Researcher: The target is the bacterial mRNA interferase toxin YafQ: MLALVWSRRFKKDYARCLSQGKDMRTLDTLLSLLMNAKPLPPQYTDHPLKGEWAHYRDAHIEFDWILIYRIDRESKSLLLAALGSHSEIL

The starting nanobody is: EVQLVESGGGLVQPGGSLRLSCVGSGRTSNFNIWGWYRQAPGQEPEFLARIFFTGLTDYADSVKGRFTISRDLAKSTVYLQMDYLKPEDTAVYYCNAIDYINNLEAWGQGTQVTVSS

Folding the sequences together gives this model.
Amino acid sequence: MLALVWSRRFKKDYARCLSQGKDMRTLDTLLSLLMNAKPLPPQYTDHPLKGEWAHYRDAHIEFDWILIYRIDRESKSLLLAALGSHSEIL
Amino acid sequence: EVQLVESGGGLVQPGGSLRLSCVGSGRTSNFNIWGWYRQAPGQEPEFLARIFFTGLTDYADSVKGRFTISRDLAKSTVYLQMDYLKPEDTAVYYCNAIDYINNLEAWGQGTQVTVSS
């Protein structure tokens, strides 16, 4: 089971998404899968990032609503790094 | 500050049931996730169950069908109903709560559950 860690950026992004009326249940479903180390279904289009986001992954909650995260296997932790649209994050 | 206090632990015979409670105090209104964990001596902590603020629940495979997490938001309380208890369920049980908005993670002090004949 992965220990959950979140960034200061994720805190701000989460609050913004909530105020925008995003369906936070869909985010919770994704978090449940990741925290349990379950494979993500294909609709999340989970894929690695490059460049300044190297070692992070992008999972799509909805069309233009993404979670940026990283799994650290040494510490057995799930880091939540950013949440939002592509233009808000990338 | 937020404090979590577990209660309801004790000694129970195999096949028995217990209901644990976790009461939050302080600024408890916006926990994103509540969870239950357990730890036996010399073991790593084991996740058991979690409930998100949206009501979504999630269980470890080892306890699915035997344990049930629930909550009473008006009382800032989360429960763990444990049925069909076995000796391997013997551990200290901890509750945990996370609030991303206020950057808080709280843990209780633990309550001992012992399953023995």

How does it sit?

Modeller: Numbering each chain sequentially, the binder's CDR2 lies against a helical stretch of the target from M24 to N36. CDR3 covers the target's strand residues L4 and W6 and helical F10 and Y14, while N32 in CDR1 hydrogen-bonds to Y14. All structures and effects here come from comparing computed predictions, not from measurement.

Researcher: The binder's L104, in CDR3, only grazes the target's W6. Does L104E weaken predicted binding?

Modeller: Yes, greatly. No reliable pose emerges. So light a contact hardly explains this, though the leucine may support the loop's shape.

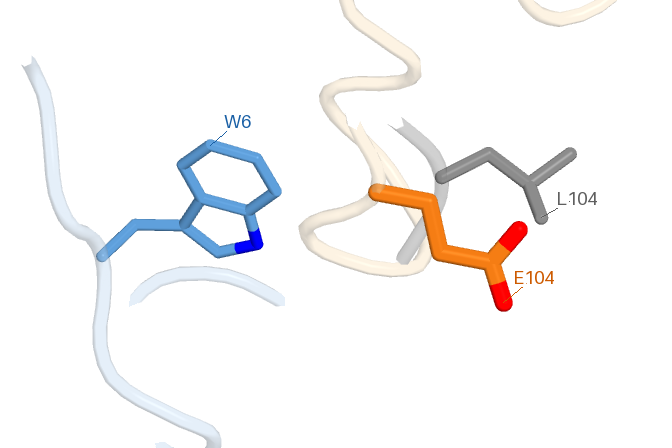
L104E near the target's W6, overlaid on the earlier pose, with the old side chain gray, the new one orange and the target blue. Only one of the repeated predictions is pictured each time, with dashes for its possible hydrogen bonds; some don't hold up in repeat predictions, and the text doesn't count them.

Researcher: Y100 in CDR3 rests against the target's L4, W6, F10 and Y14. Is the Y100F variant predicted to bind more strongly or more weakly?

Modeller: Neither; it is about equivalent, so the parent sequence stays. Phenylalanine keeps those contacts and adds the target's L31 and L80. The hydroxyl appears dispensable in this hydrophobic pocket.

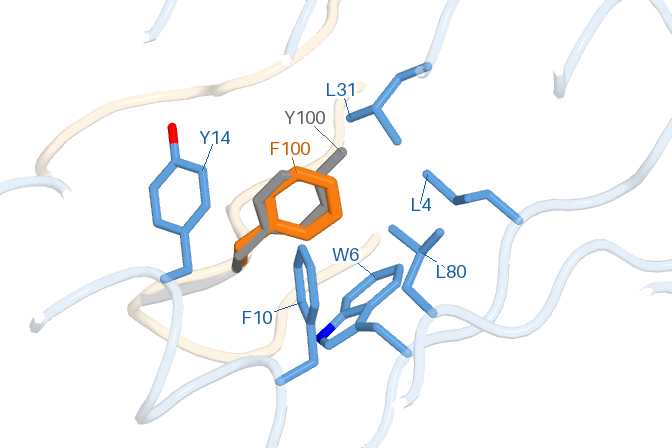
Y100F among the target's L4, W6, F10, Y14, L31 and L80.

Researcher: If Y100L were the only change in that pocket, would predicted binding stay the same?

Modeller: No, it would fall sharply, with no dependable pose. Leucine is hydrophobic too, so the pocket probably needs the size and flat face of an aromatic ring.

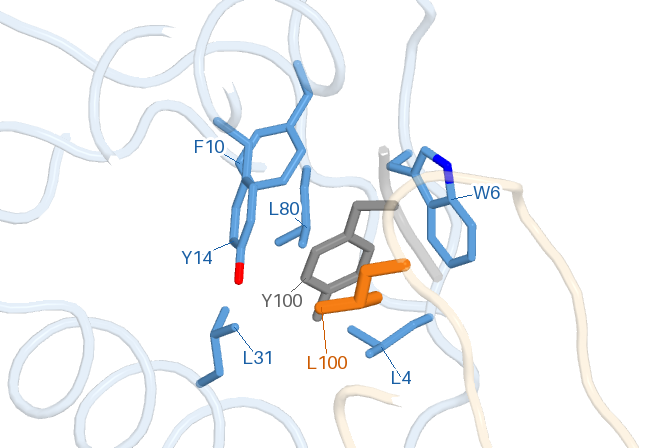
Y100L with the target's L4, W6, F10, Y14, L31 and L80.

Researcher: N103 in CDR3 hydrogen-bonds to the target's W6. Does N103S, together with Y100H in the pocket, improve the modelled fit?

Modeller: No, it is much worse, and the binder cannot be placed with confidence. Histidine is more polar than the pocket may like, and serine may fall short of W6, but their effects cannot be separated.

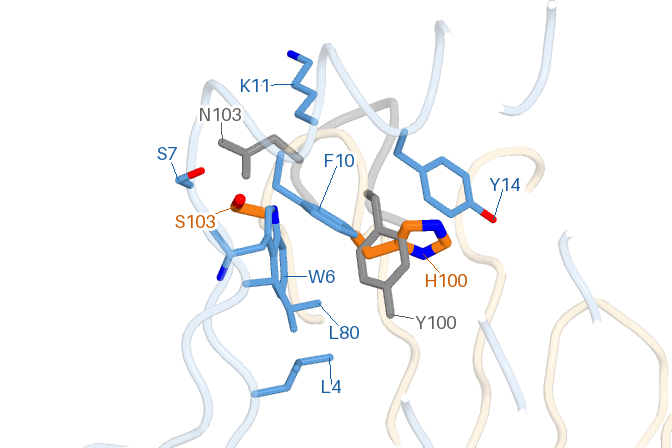
Y100H and N103S overlaid on the earlier pose, near target residues including W6, F10 and Y14.

Researcher: F31 in CDR1 has no lasting contact with the target. Does F31I make a weaker binder in the prediction?

Modeller: No, a stronger one, and it becomes the parent sequence. Isoleucine makes no lasting contact either, although the binder's T54 now nestles against the target's D28. The effect may be indirect, through loop shape.

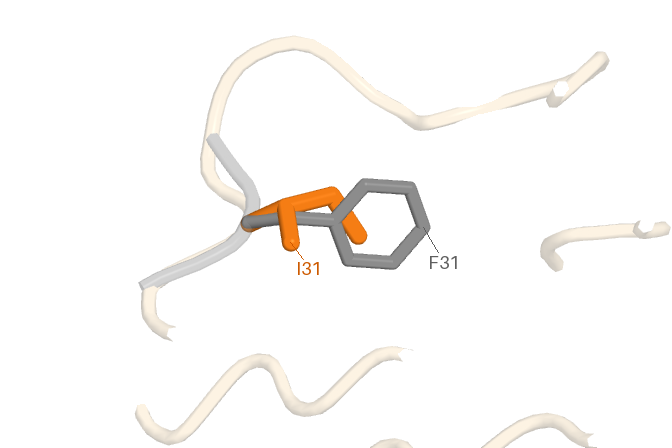
F31I, with no target residue close enough to draw.

Researcher: F52 in CDR2 lies on the target's D28, L31 and S32. With F52K, plus Y100F in the pocket, is the expected binding stronger or weaker?

Modeller: Far weaker, with no trustworthy pose. Y100F was neutral on the earlier parent, so suspicion falls on lysine, which would replace a ring beside L31 with a charge. No variant tests it alone, however.

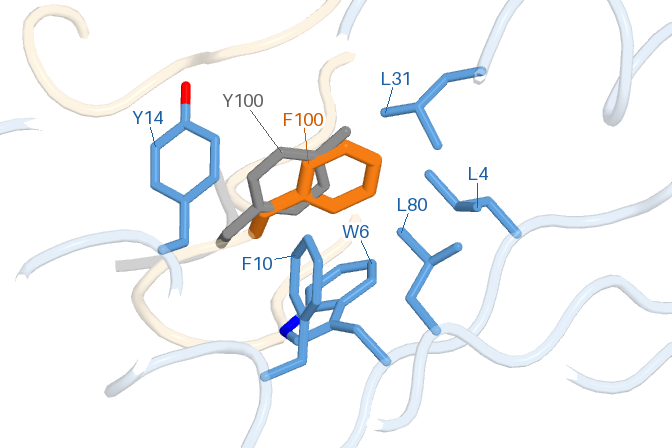
This variant's Y100F overlaid on the earlier pose, near target residues including W6, F10 and Y14.

Researcher: L56 in CDR2 leans on the target's D28. With L56V alone, would predicted binding hold steady?

Modeller: No, it would decrease, so leucine stays. Valine touches the target's R25 as well as D28, and the binder's D58 settles against S32. These added contacts do not explain the loss.

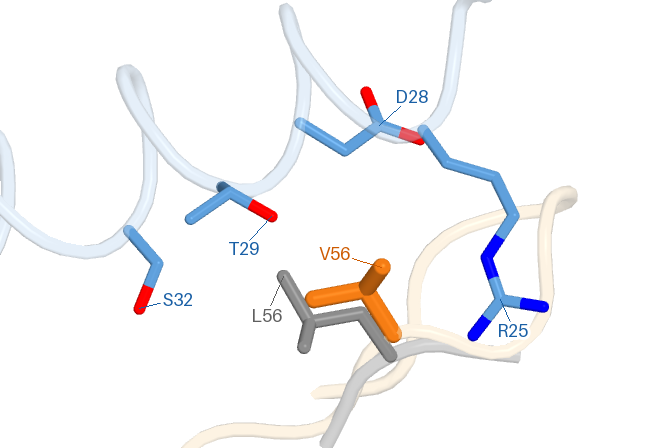
L56V beside the target's R25, D28, T29 and S32.

Researcher: I101 in CDR3 touches the target's Y14, and its backbone hydrogen-bonds to K11. Does I101L improve the modelled complementarity?

Modeller: Yes, predicted binding improves, and the parent sequence now carries F31I and I101L. Leucine keeps both interactions and also reaches the target's A15. Branching farther from the backbone probably suits this helix surface.

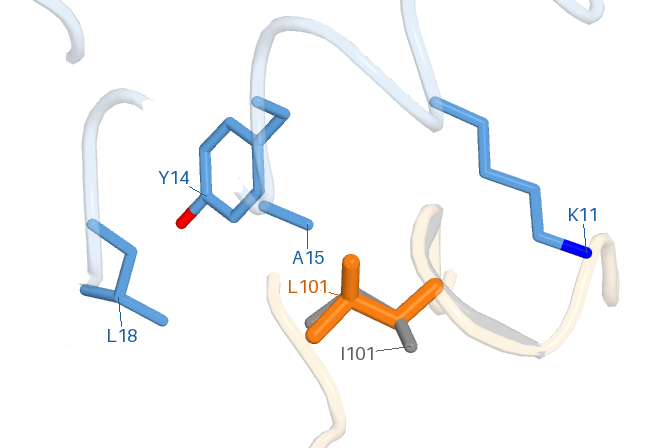
I101L against the target's K11, Y14, A15 and L18.

Researcher: Does N103T, replacing the asparagine that bonds to the target's W6, weaken the computed binding?

Modeller: Yes, severely, leaving no convincing pose. Threonine can form hydrogen bonds, but its shorter, branched side chain may miss W6 or strain the loop.

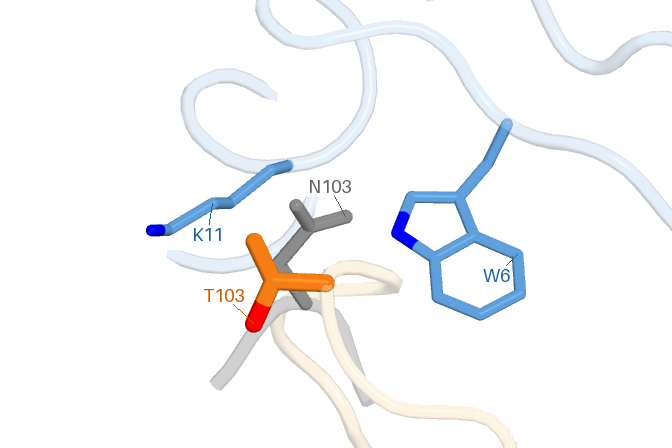
N103T overlaid on the earlier pose, near the target's W6 and K11.

Researcher: L56 still leans on the target's D28. On the current parent, is L56V predicted to be stronger or weaker?

Modeller: Much weaker. Valine again meets R25 and D28, and the binder's D58 again meets S32. The contacts do not reveal why the penalty is larger here.

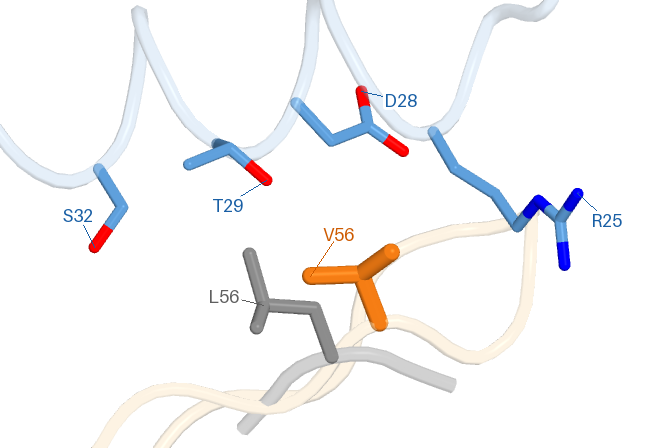
L56V with the target's R25, D28, T29 and S32.

Researcher: If N103G simply removed the side chain bonding to the target's W6, would expected binding be unchanged?

Modeller: No, it would drop, though less than with threonine. Glycine only brushes W6 and K11, and the binder's L101 loses its backbone bond to K11. Asparagine seems both to grip the target and to position the loop.

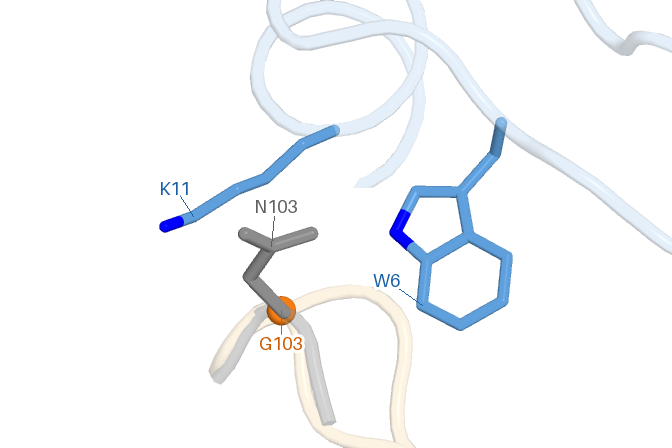
N103G near the target's W6 and K11.

Researcher: In CDR2, F52 covers the target's D28, L31 and S32, and D58 hydrogen-bonds to S32 and N36. Do F52L and D58E together improve the predicted interface?

Modeller: No, it worsens greatly, and the pose becomes uncertain. Leucine offers less surface than the ring, and the longer glutamate may misalign the bonds. Either or both could be responsible.

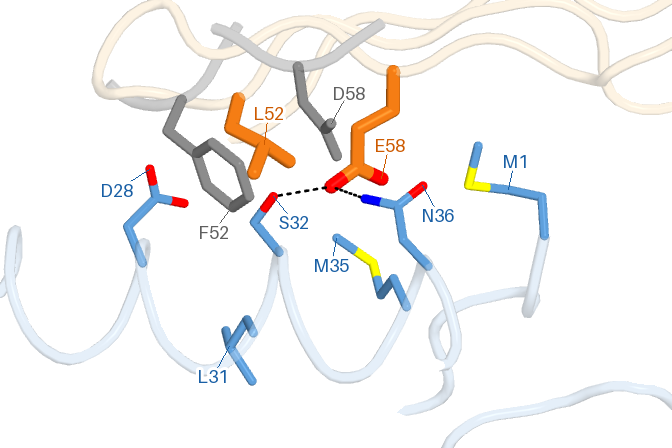
F52L and D58E near target residues including L31, S32 and N36.

Researcher: I33 in CDR1 just skims the target's L4 and M35. Is I33F predicted to weaken binding?

Modeller: Yes, by a wide margin. The ring does press against L4 and M35, but the binder's F52 loses L31, T54 loses its packing on D28, and I98 loses L4. The extra bulk probably props the surfaces apart.

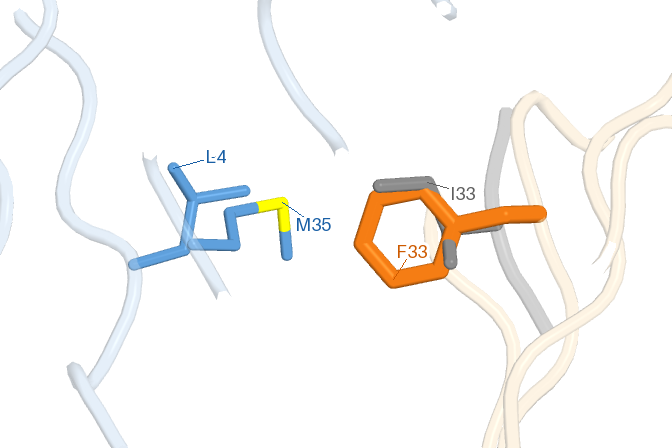
I33F beside the target's L4 and M35.

Researcher: L56 touches the target's D28, while L101 lies on Y14 and A15 and bonds to K11. Is the variant with L56H and L101D a stronger or weaker predicted binder?

Modeller: A far weaker one. Histidine keeps contact with D28, but aspartate retains only a faint touch on K11. Losing that hydrophobic packing and backbone bond is a plausible cause, although neither substitution is isolated.

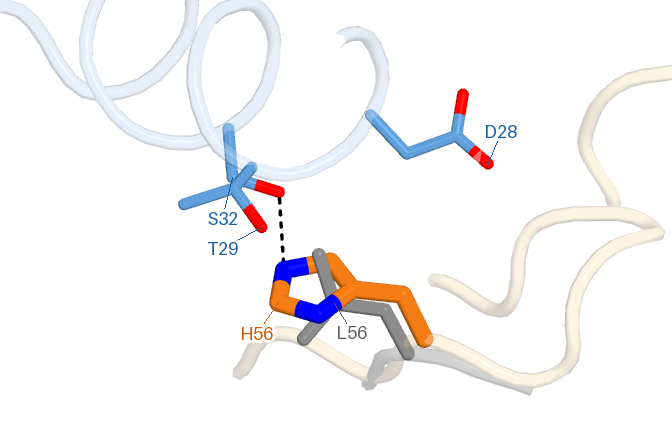
This variant's L56H beside the target's D28, T29 and S32.

Researcher: In CDR3, D99 grazes the target's W6 and Y100 fills the pocket. With D99G and Y100E, would modelled binding remain the same?

Modeller: No, it would fall steeply, with no credible pose. Burying a charge among hydrophobic residues is usually costly, and glycine may loosen the loop, so both could contribute.

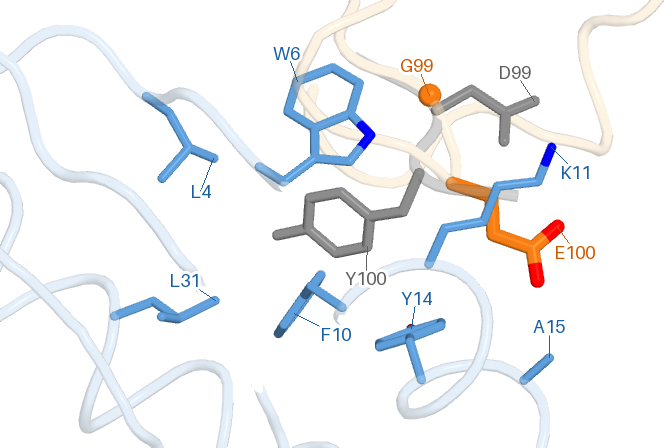
Y100E and D99G overlaid on the earlier pose, near target residues including W6, F10 and Y14.

Researcher: E105 in CDR3 lightly touches the target's L4 and W6, and L56 rests on D28. Does combining L56V with E105N improve the predicted fit?

Modeller: Yes, predicted binding improves, and both substitutions are kept. Valine makes the same contacts as before, and N105 has no persistent ones. Yet the binder's Y100 gains a backbone hydrogen bond to W6, and L101 now packs against K11. Since L56V alone hurt this same parent, E105N makes the difference, perhaps by removing a charge near hydrophobic residues and letting CDR3 settle. Its effect without valine is unknown.

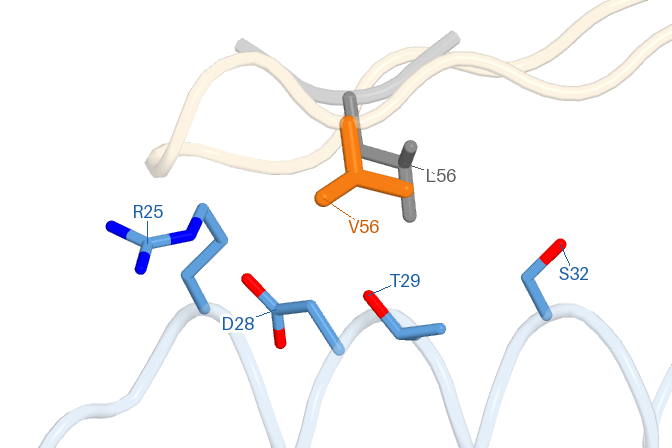
This variant's L56V beside the target's R25, D28, T29 and S32.

Researcher: Which design is best overall?

Modeller: The one carrying F31I, L56V, I101L and E105N. It is predicted to bind far better than the start, with a confidently modelled interface: EVQLVESGGGLVQPGGSLRLSCVGSGRTSNINIWGWYRQAPGQEPEFLARIFFTGVTDYADSVKGRFTISRDLAKSTVYLQMDYLKPEDTAVYYCNAIDYLNNLNAWGQGTQVTVSS

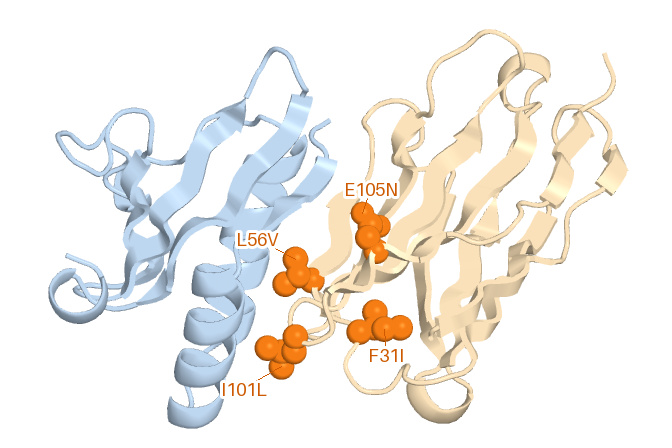
The final complex, with the target pale blue, the binder pale orange and the changed side chains as orange spheres.

Researcher: What does this target want from a binder?

Modeller: The predictions favor tyrosine or phenylalanine at binder position 100, filling the pocket of the target's L4, W6, F10 and Y14. Beside it, they favor leucine at 101 along the target's K11 and A15, and asparagine at 103 bonding to W6. In CDR2, the best design keeps F52 over the target's L31 and D58 bonding to S32 and N36, though neither was changed alone. Isoleucine is preferred to phenylalanine at 31, and valine at 56 is favored only alongside N105.

The predictions argue against a bulky ring at 33, leucine at 100, shorter side chains at 103 and glutamate at 104. Every variant adding a charge at 52, 100 or 101 also fares badly, though always with a second substitution present. Extra contacts alone do not promise a better predicted binder.